Designing a minibinder against a GP-PDE domain protein

The starting design was a 65-residue minibinder, modelled against a GP-PDE domain-containing protein from Pseudomonadota. Every structure here was computed, and every effect on binding reflects a prediction model's judgment of the interface, with nothing measured.

Target sequence: MSARTTLQSFDWRTLAIARKIAPEIETACLTSEDSNFDTVKPDASGRSPWHAGLTFAEYVGSVPKLVEAAGCAVWSANAPSLTKARIDEAHALKLKVLAWTVNDRAEMSRLIDLGVDGLITDYPDRLGKLLEERGIRWR

Starting binder: EEILEIFKNYPESKNPPGLMISKDGDTTSPVYFKDGKFIIEIDDGKSIEKKSFKEFSEALKWFLN

The binder's first strand lay alongside a target strand, with binder M20 and S22 forming backbone hydrogen bonds to target Q8 and T6. Its first helix rested E2, I3 and I6 on target R13, T14 and I17, and the following loop offered Y10 as a hydrogen-bond partner for target D11. From its second helix, F56, S57, L60, F63 and L64 covered a patch that included target T5, A18, I21 and E24.

Each step made substitutions in the baseline, the best design up to that point, and was compared with it. All substitutions are in the binder.

Step 1. L60M, in the second helix, was expected to reduce affinity. Methionine lay against target A18 and I21, just as leucine had. Neighboring residues picked up contacts, but binder I21 left target T5 and L7, and binder P17 lost its backbone hydrogen bond to target F10. Those losses may have outweighed the gains, and the starting design remained the baseline.

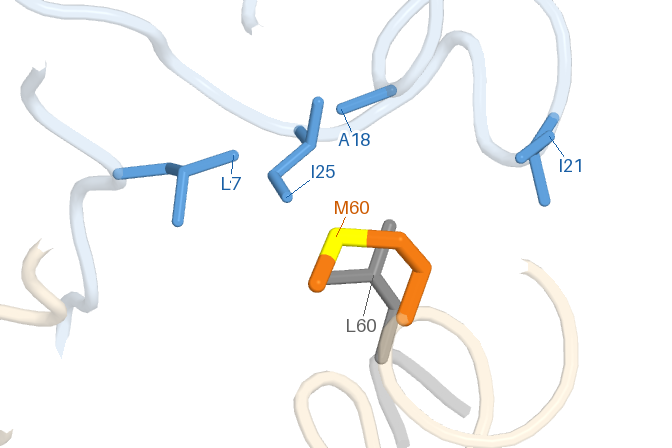
L60M is shown with the old side chain in gray, the new one in orange, and target L7, A18, I21 and I25 in blue. Dashes in these pictures mark polar contacts in a single prediction; the discussion ignores those that don't recur across predictions.

Step 2. With I21Y in the first strand, predicted binding was weaker. Isoleucine had touched target T5 and L7, whereas tyrosine reached only T5, and binder F63 moved from T5 to L7. A large ring with a polar tip may fit this spot less well than a compact aliphatic group. The substitution was dropped.

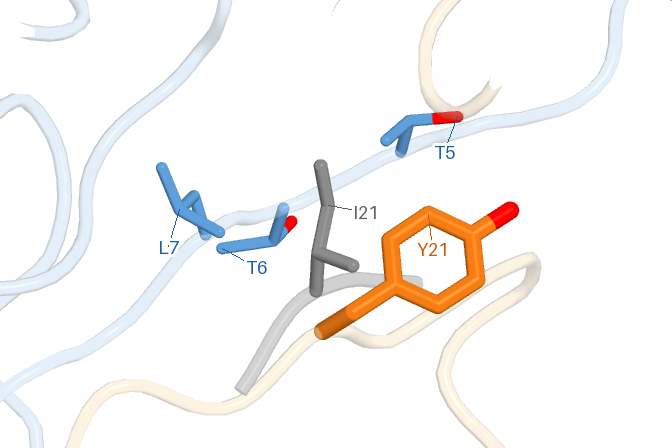
I21Y appears beside target T5, T6 and L7.

Step 3. G18P/D26N/L60M was computed to be favorable and became the baseline. The binder shifted on the target. In the loop before the first strand, G18 had only grazed the surface, while P18 formed backbone hydrogen bonds to target S9 and T14. In the loop after the strand, D26 had lacked a steady partner, while N26 paired its backbone with target T121 and touched L127. M60 now met target L7. Proline may have stiffened its loop in a useful shape, but no single substitution can take the credit, and L60M alone had been predicted to weaken binding.

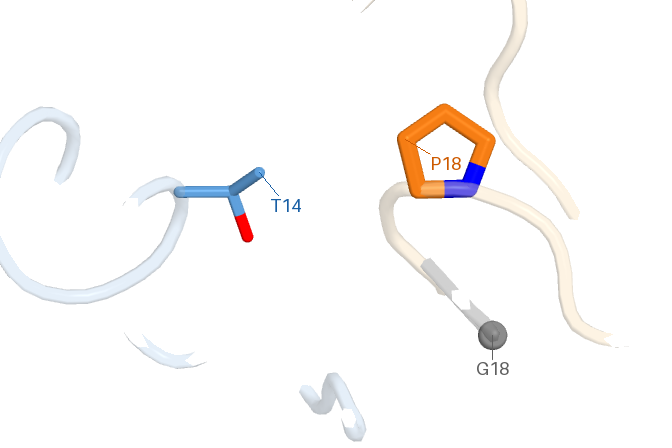
G18P is shown near target T14, with the old binder overlaid on the new pose.

Step 4. Computed binding went down with L19G/N26M, and the pair was discarded. Glycine removed the strand side chain that had rested on target L7, and binder I21 lost L7 as well. M26 kept the backbone bond to target T121 and the contact with L127, and added P124. The loss of hydrophobic cover seems the likelier cause, especially as glycine also tends to destabilize strands, but the substitutions were not tested separately.

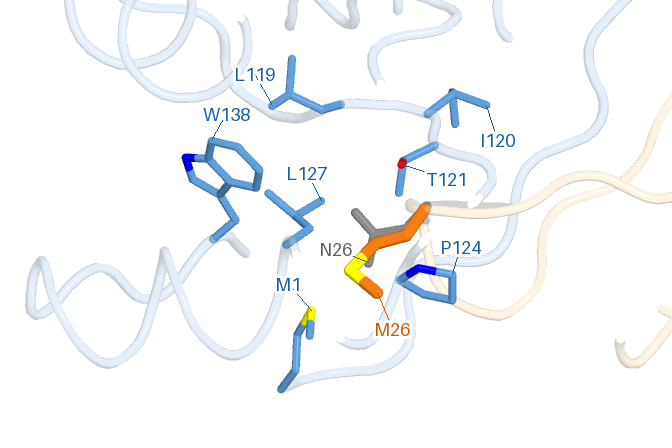
N26M is shown among target M1, T121, P124, L127 and their neighbors.

Step 5. F38Y, in the third strand, left predicted binding about the same. Neither ring made steady contact with the target, so the added hydroxyl apparently had little to act on. The baseline kept phenylalanine.

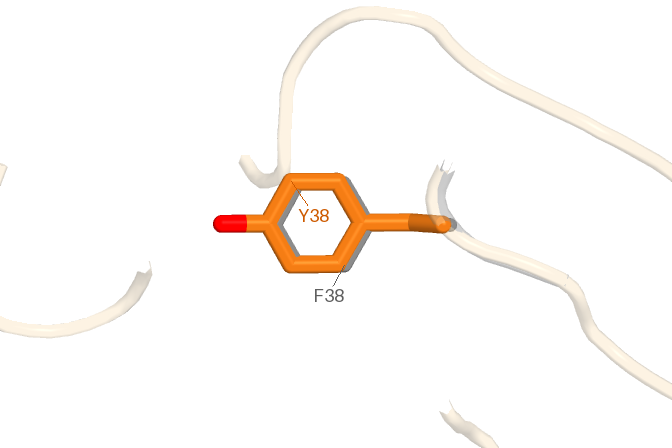
F38Y is shown with no target residue close enough to draw.

Step 6. The D24W/L64Y variant was expected to be a weaker binder. In the loop after the first strand, tryptophan retained a backbone link to target R4 and spread across T6, V74, K96, L98 and D117. At the end of the second helix, Y64 stayed on target I25 but traded M1 for E24. Meanwhile, binder K23 and G25 lost backbone hydrogen bonds to target S2 and R4, and binder I21 left target L7. The bulky rings may have gained surface at the expense of the existing fit, and neither was kept.

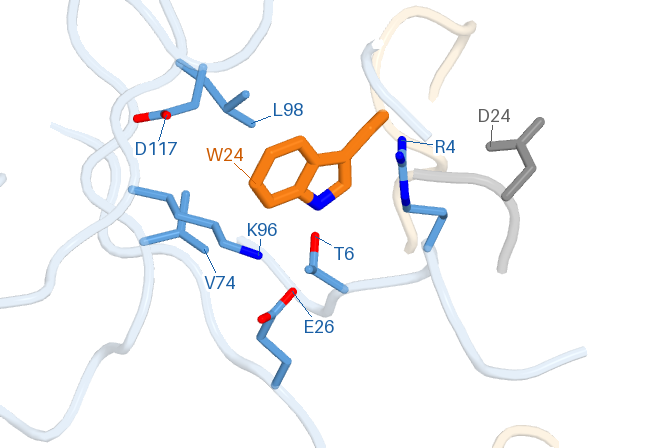
D24W is shown near target R4, T6, V74, K96, L98 and D117, with the old binder overlaid on the new pose.

Step 7. P16N/I21L was expected to enhance affinity, and both substitutions were carried forward. The contacts do not explain why. Loop residue P16 had leaned on target F10, F37 and W50, while asparagine found no steady partner. In the strand, I21 had rested on target L7, while leucine only brushed T6 and L7. Either substitution could have been responsible.

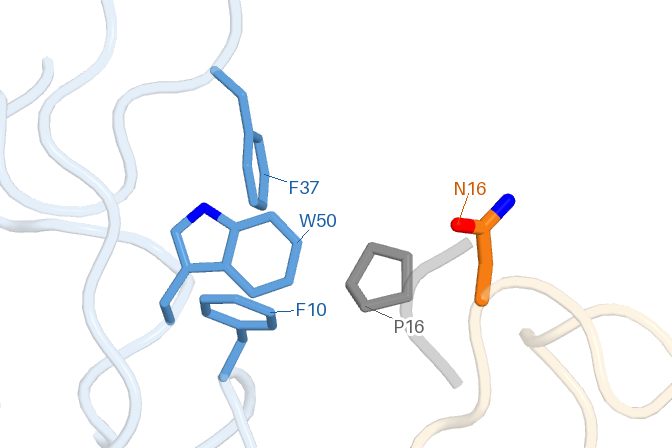
P16N appears near target F10, F37 and W50.

Step 8. I3W, in the first helix, made predicted binding much weaker. Isoleucine had sat on target T14 and I17, and tryptophan extended that footprint to A18 and I21. Because the binder's second helix already used that area, the large ring may have crowded the meeting of the helices. I3 stayed.

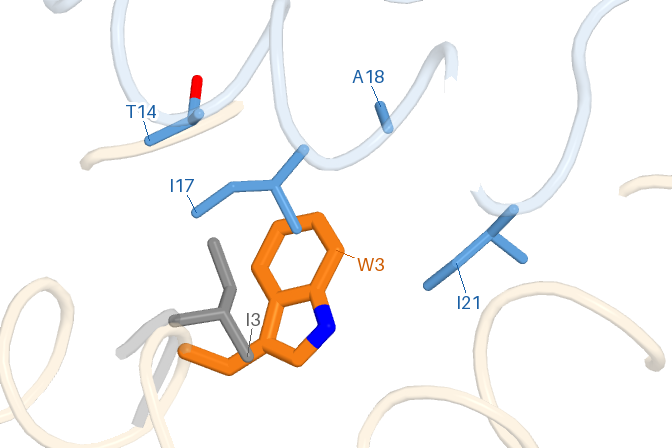
I3W is shown against target T14, I17, A18 and I21.

Step 9. F7Q/P18L was computed to be strongly unfavorable and was set aside. In the first helix, F7 had only skimmed target T14, and glutamine made no lasting contact. L18 preserved proline's backbone bonds to target S9 and T14. Farther along, however, binder L19 left target L7, and binder N26 lost target T121 and L127. A looser loop or poorer packing within the binder could have caused this, and the paired change cannot distinguish them.

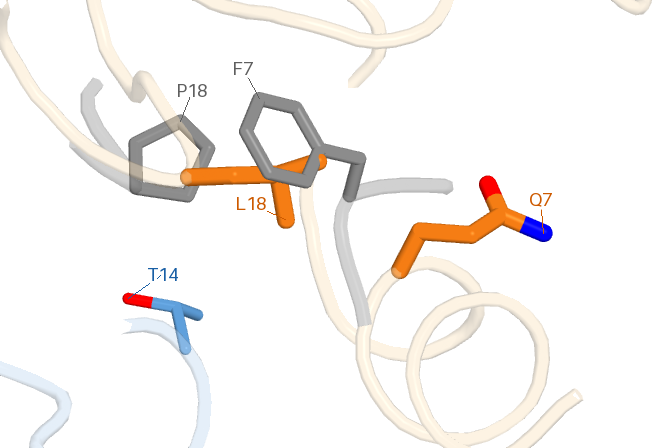
F7Q and P18L are shown with target T14.

Step 10. Computed binding fell sharply with I6S. This first-helix isoleucine had lain against target R13, whose long side chain offers a nonpolar stretch below its charged tip. With serine, the model could not place the binder reliably, so there were no trustworthy new contacts to compare. A small polar residue probably supplied too little packing, and isoleucine was retained.

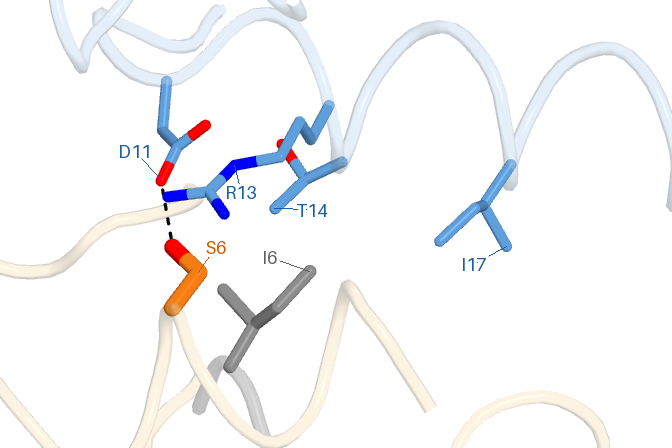
I6S appears near target D11, R13, T14 and I17.

Step 11. Y10W, in the loop after the first helix, was expected to reduce affinity greatly. Tyrosine had both touched target D11 and hydrogen-bonded to it. Tryptophan kept the touch and reached target W50, but the hydrogen bond disappeared. This suggests that a well-placed donor for the aspartate mattered more than extra aromatic surface. The baseline was unchanged.

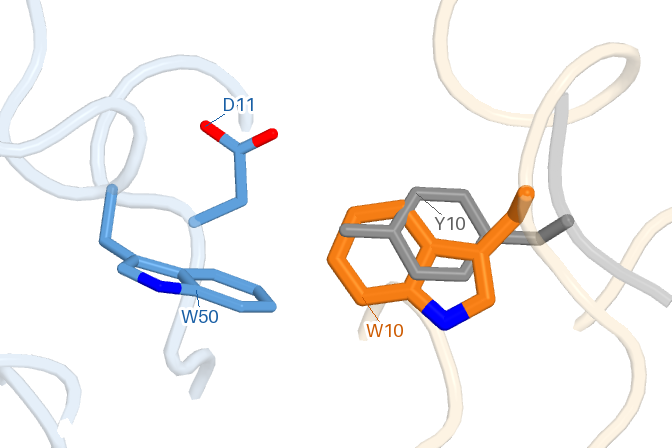
Y10W is shown with target D11 and W50.

Step 12. For S22F/L64I, predicted binding was weaker. Strand residue S22 had paired its backbone with target T6, whereas phenylalanine leaned on L7 without that bond. I64 held only target I25, where leucine had also reached M1 and E24. The whole binder moved, separating its Y10 from target D11 and breaking the bond between its P18 and target S9. Disturbed strand pairing is one plausible cause, though either substitution could have contributed. Both were dropped.

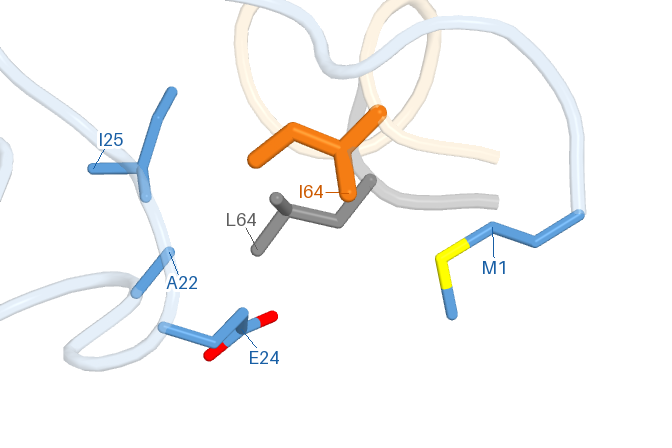
L64I appears beside target M1, A22, E24 and I25.

Step 13. The L21E variant was expected to be a much weaker binder and was not kept. Leucine had lightly touched target T6 and L7, while glutamate hydrogen-bonded to Q8 and also paired with its backbone. The cost of placing a charge near hydrophobic L7 may have outweighed those bonds. Together with the tyrosine result, this pointed to an aliphatic residue at binder position 21.

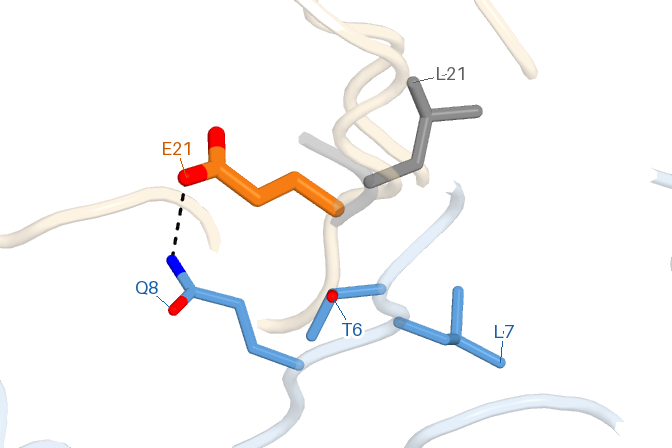
L21E is shown next to target T6, L7 and Q8.

Step 14. Computed binding went up with N26Y, which entered the baseline. Tyrosine preserved asparagine's backbone bond to target T121 and its contact with L127, and additionally reached target M1. The broad ring probably covered these nonpolar side chains better while leaving the loop's backbone anchor intact.

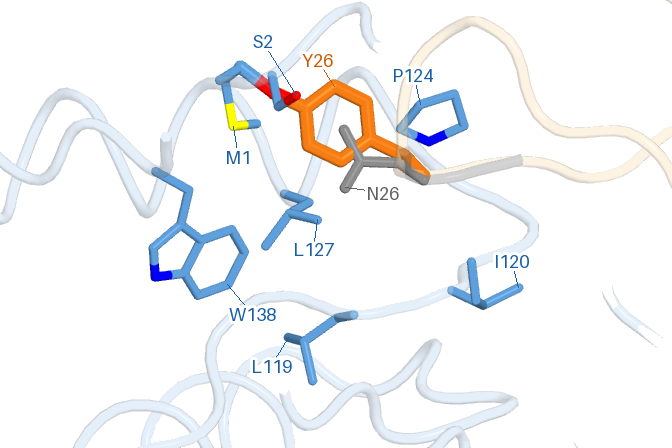
N26Y is shown among target M1, L119, I120, P124, L127 and W138.

Step 15. I6M was computed to be unfavorable, so isoleucine stayed. Methionine still touched target R13 and added I17, and binder E2 gained a salt bridge to target K20. But binder I3 slipped off target T14, and binder L19 and L21 both left target L7. Given the serine result too, this position seemed to need isoleucine's shape as well as its hydrophobicity.

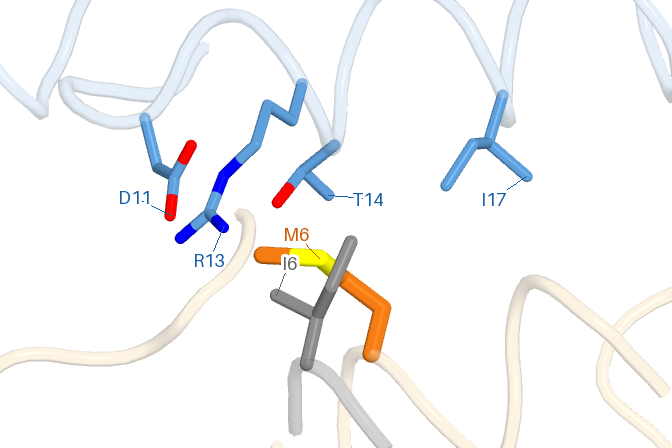
I6M appears near target D11, R13, T14 and I17.

Step 16. Y26D/T27S was expected to reduce affinity and was discarded. Y26 had engaged target M1, T121 and L127, and T27 had rested on target P124. Neither replacement held a steady contact, although binder D24 gained hydrogen bonds to target R4. Smaller, more polar residues apparently suited this largely nonpolar patch poorly, consistent with the lack of steady contact for D26 in the starting design.

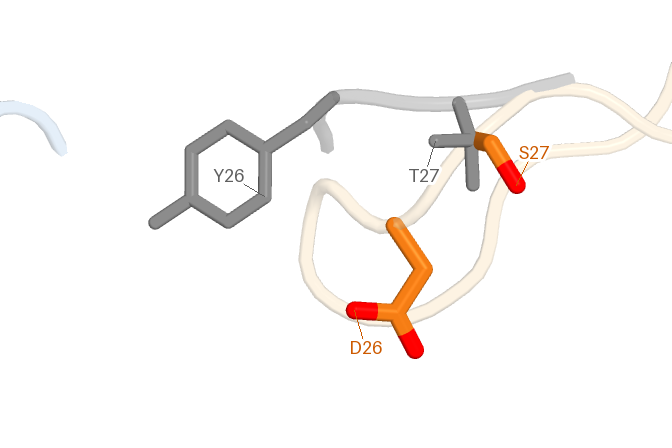
Y26D and T27S are shown with the old binder overlaid on the new pose and no target residue close enough to draw.

Step 17. With F63Y in the second helix, predicted binding was far weaker. Tyrosine kept phenylalanine's contact with target L7 and added T5, but binder L19 lost L7, and binder M60 lost target A18 and I21. The hydroxyl may have been hard to accommodate in this hydrophobic cluster, unsettling its neighbors. F63 was retained.

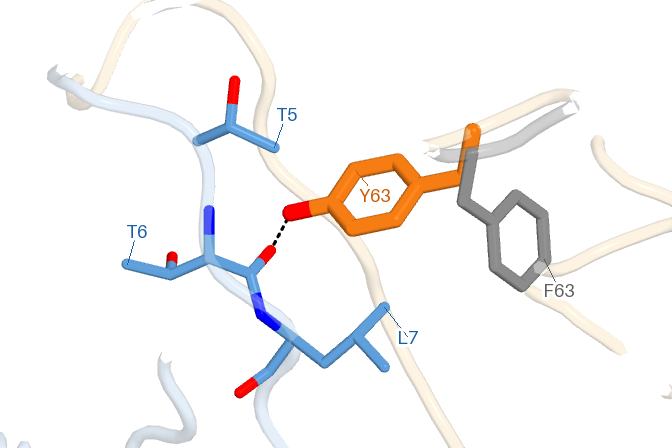
F63Y is shown against target T5, T6 and L7.

Step 18. G25T/Y26L/F56Y lowered computed binding. Loop position 25 went from grazing target L119 and I120 to grazing R4. L26 gave up tyrosine's hold on target M1, T121 and L127 for a faint touch on P124. In the second helix, Y56 kept target I21 and added I17, A18 and a hydrogen bond to the T14 backbone. Losing the loop's anchor may have outweighed those gains, but the individual effects are unknown, and none of the substitutions was kept.

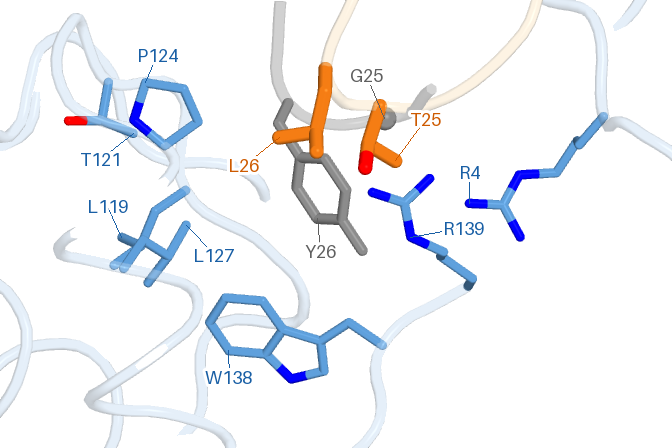
G25T and Y26L appear near target R4, L119, T121, P124 and L127.

Step 19. P18Q was expected to reduce affinity severely, leaving the baseline as it was. Glutamine kept the backbone bond to target S9, paired with the F10 backbone and touched W50. However, the bond to target T14 was lost, and binder M60 left target L7. Since the leucine variant had also fared badly while keeping the T14 bond, proline's restriction of the loop's shape is a plausible common explanation.

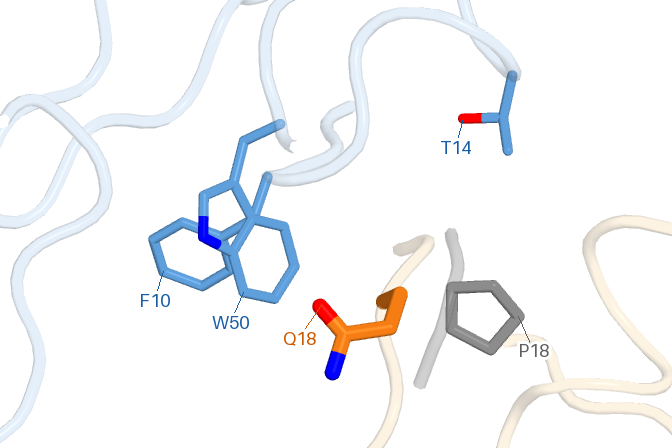
P18Q is shown with target F10, T14 and W50.

The best design overall came from step 14 and differed from the start by P16N/G18P/I21L/D26Y/L60M. Its predicted binding was much stronger than the starting design's, and its interface was modelled with confidence.

Final binder: EEILEIFKNYPESKNNPPLMLSKDGYTTSPVYFKDGKFIIEIDDGKSIEKKSFKEFSEAMKWFLN

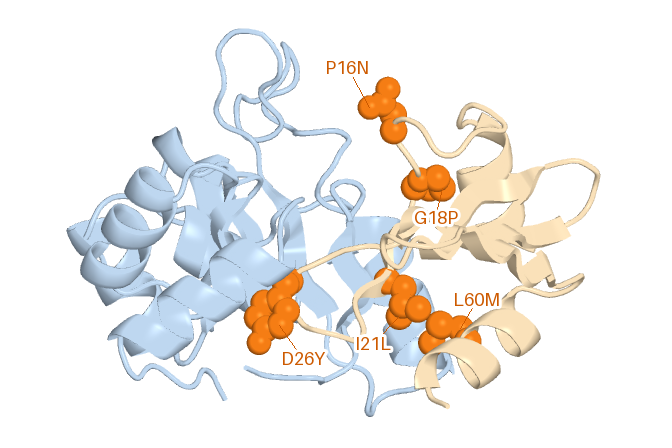
The final complex is shown with the target in pale blue, the binder in pale orange, and side chains that differ from the start as orange spheres.

For this target, the predictions favored a paired strand surrounded by closely fitted hydrophobic side chains. Binder M20 and S22 supplied backbone bonds to target Q8 and T6, while binder L19, L21, M60 and F63 gathered around target L7. Position 21 did best with an aliphatic residue and position 63 with phenylalanine. Binder F56, M60 and L64 covered the patch spanning target A18, I21 and I25, and isoleucines at binder positions 3 and 6 suited target R13, T14 and I17.

In the binder's loops, the predictions favored tyrosine at 10 to hydrogen-bond with target D11, proline at 18 beside target S9 and T14, and tyrosine at 26 to cover target M1 and L127 while its backbone paired with T121. They argued against tryptophan at 3 or 10, serine or methionine at 6, replacing proline at 18, a negative charge or tyrosine at 21, and an added hydroxyl at 63. New contacts often came with weaker predicted binding when they displaced established ones.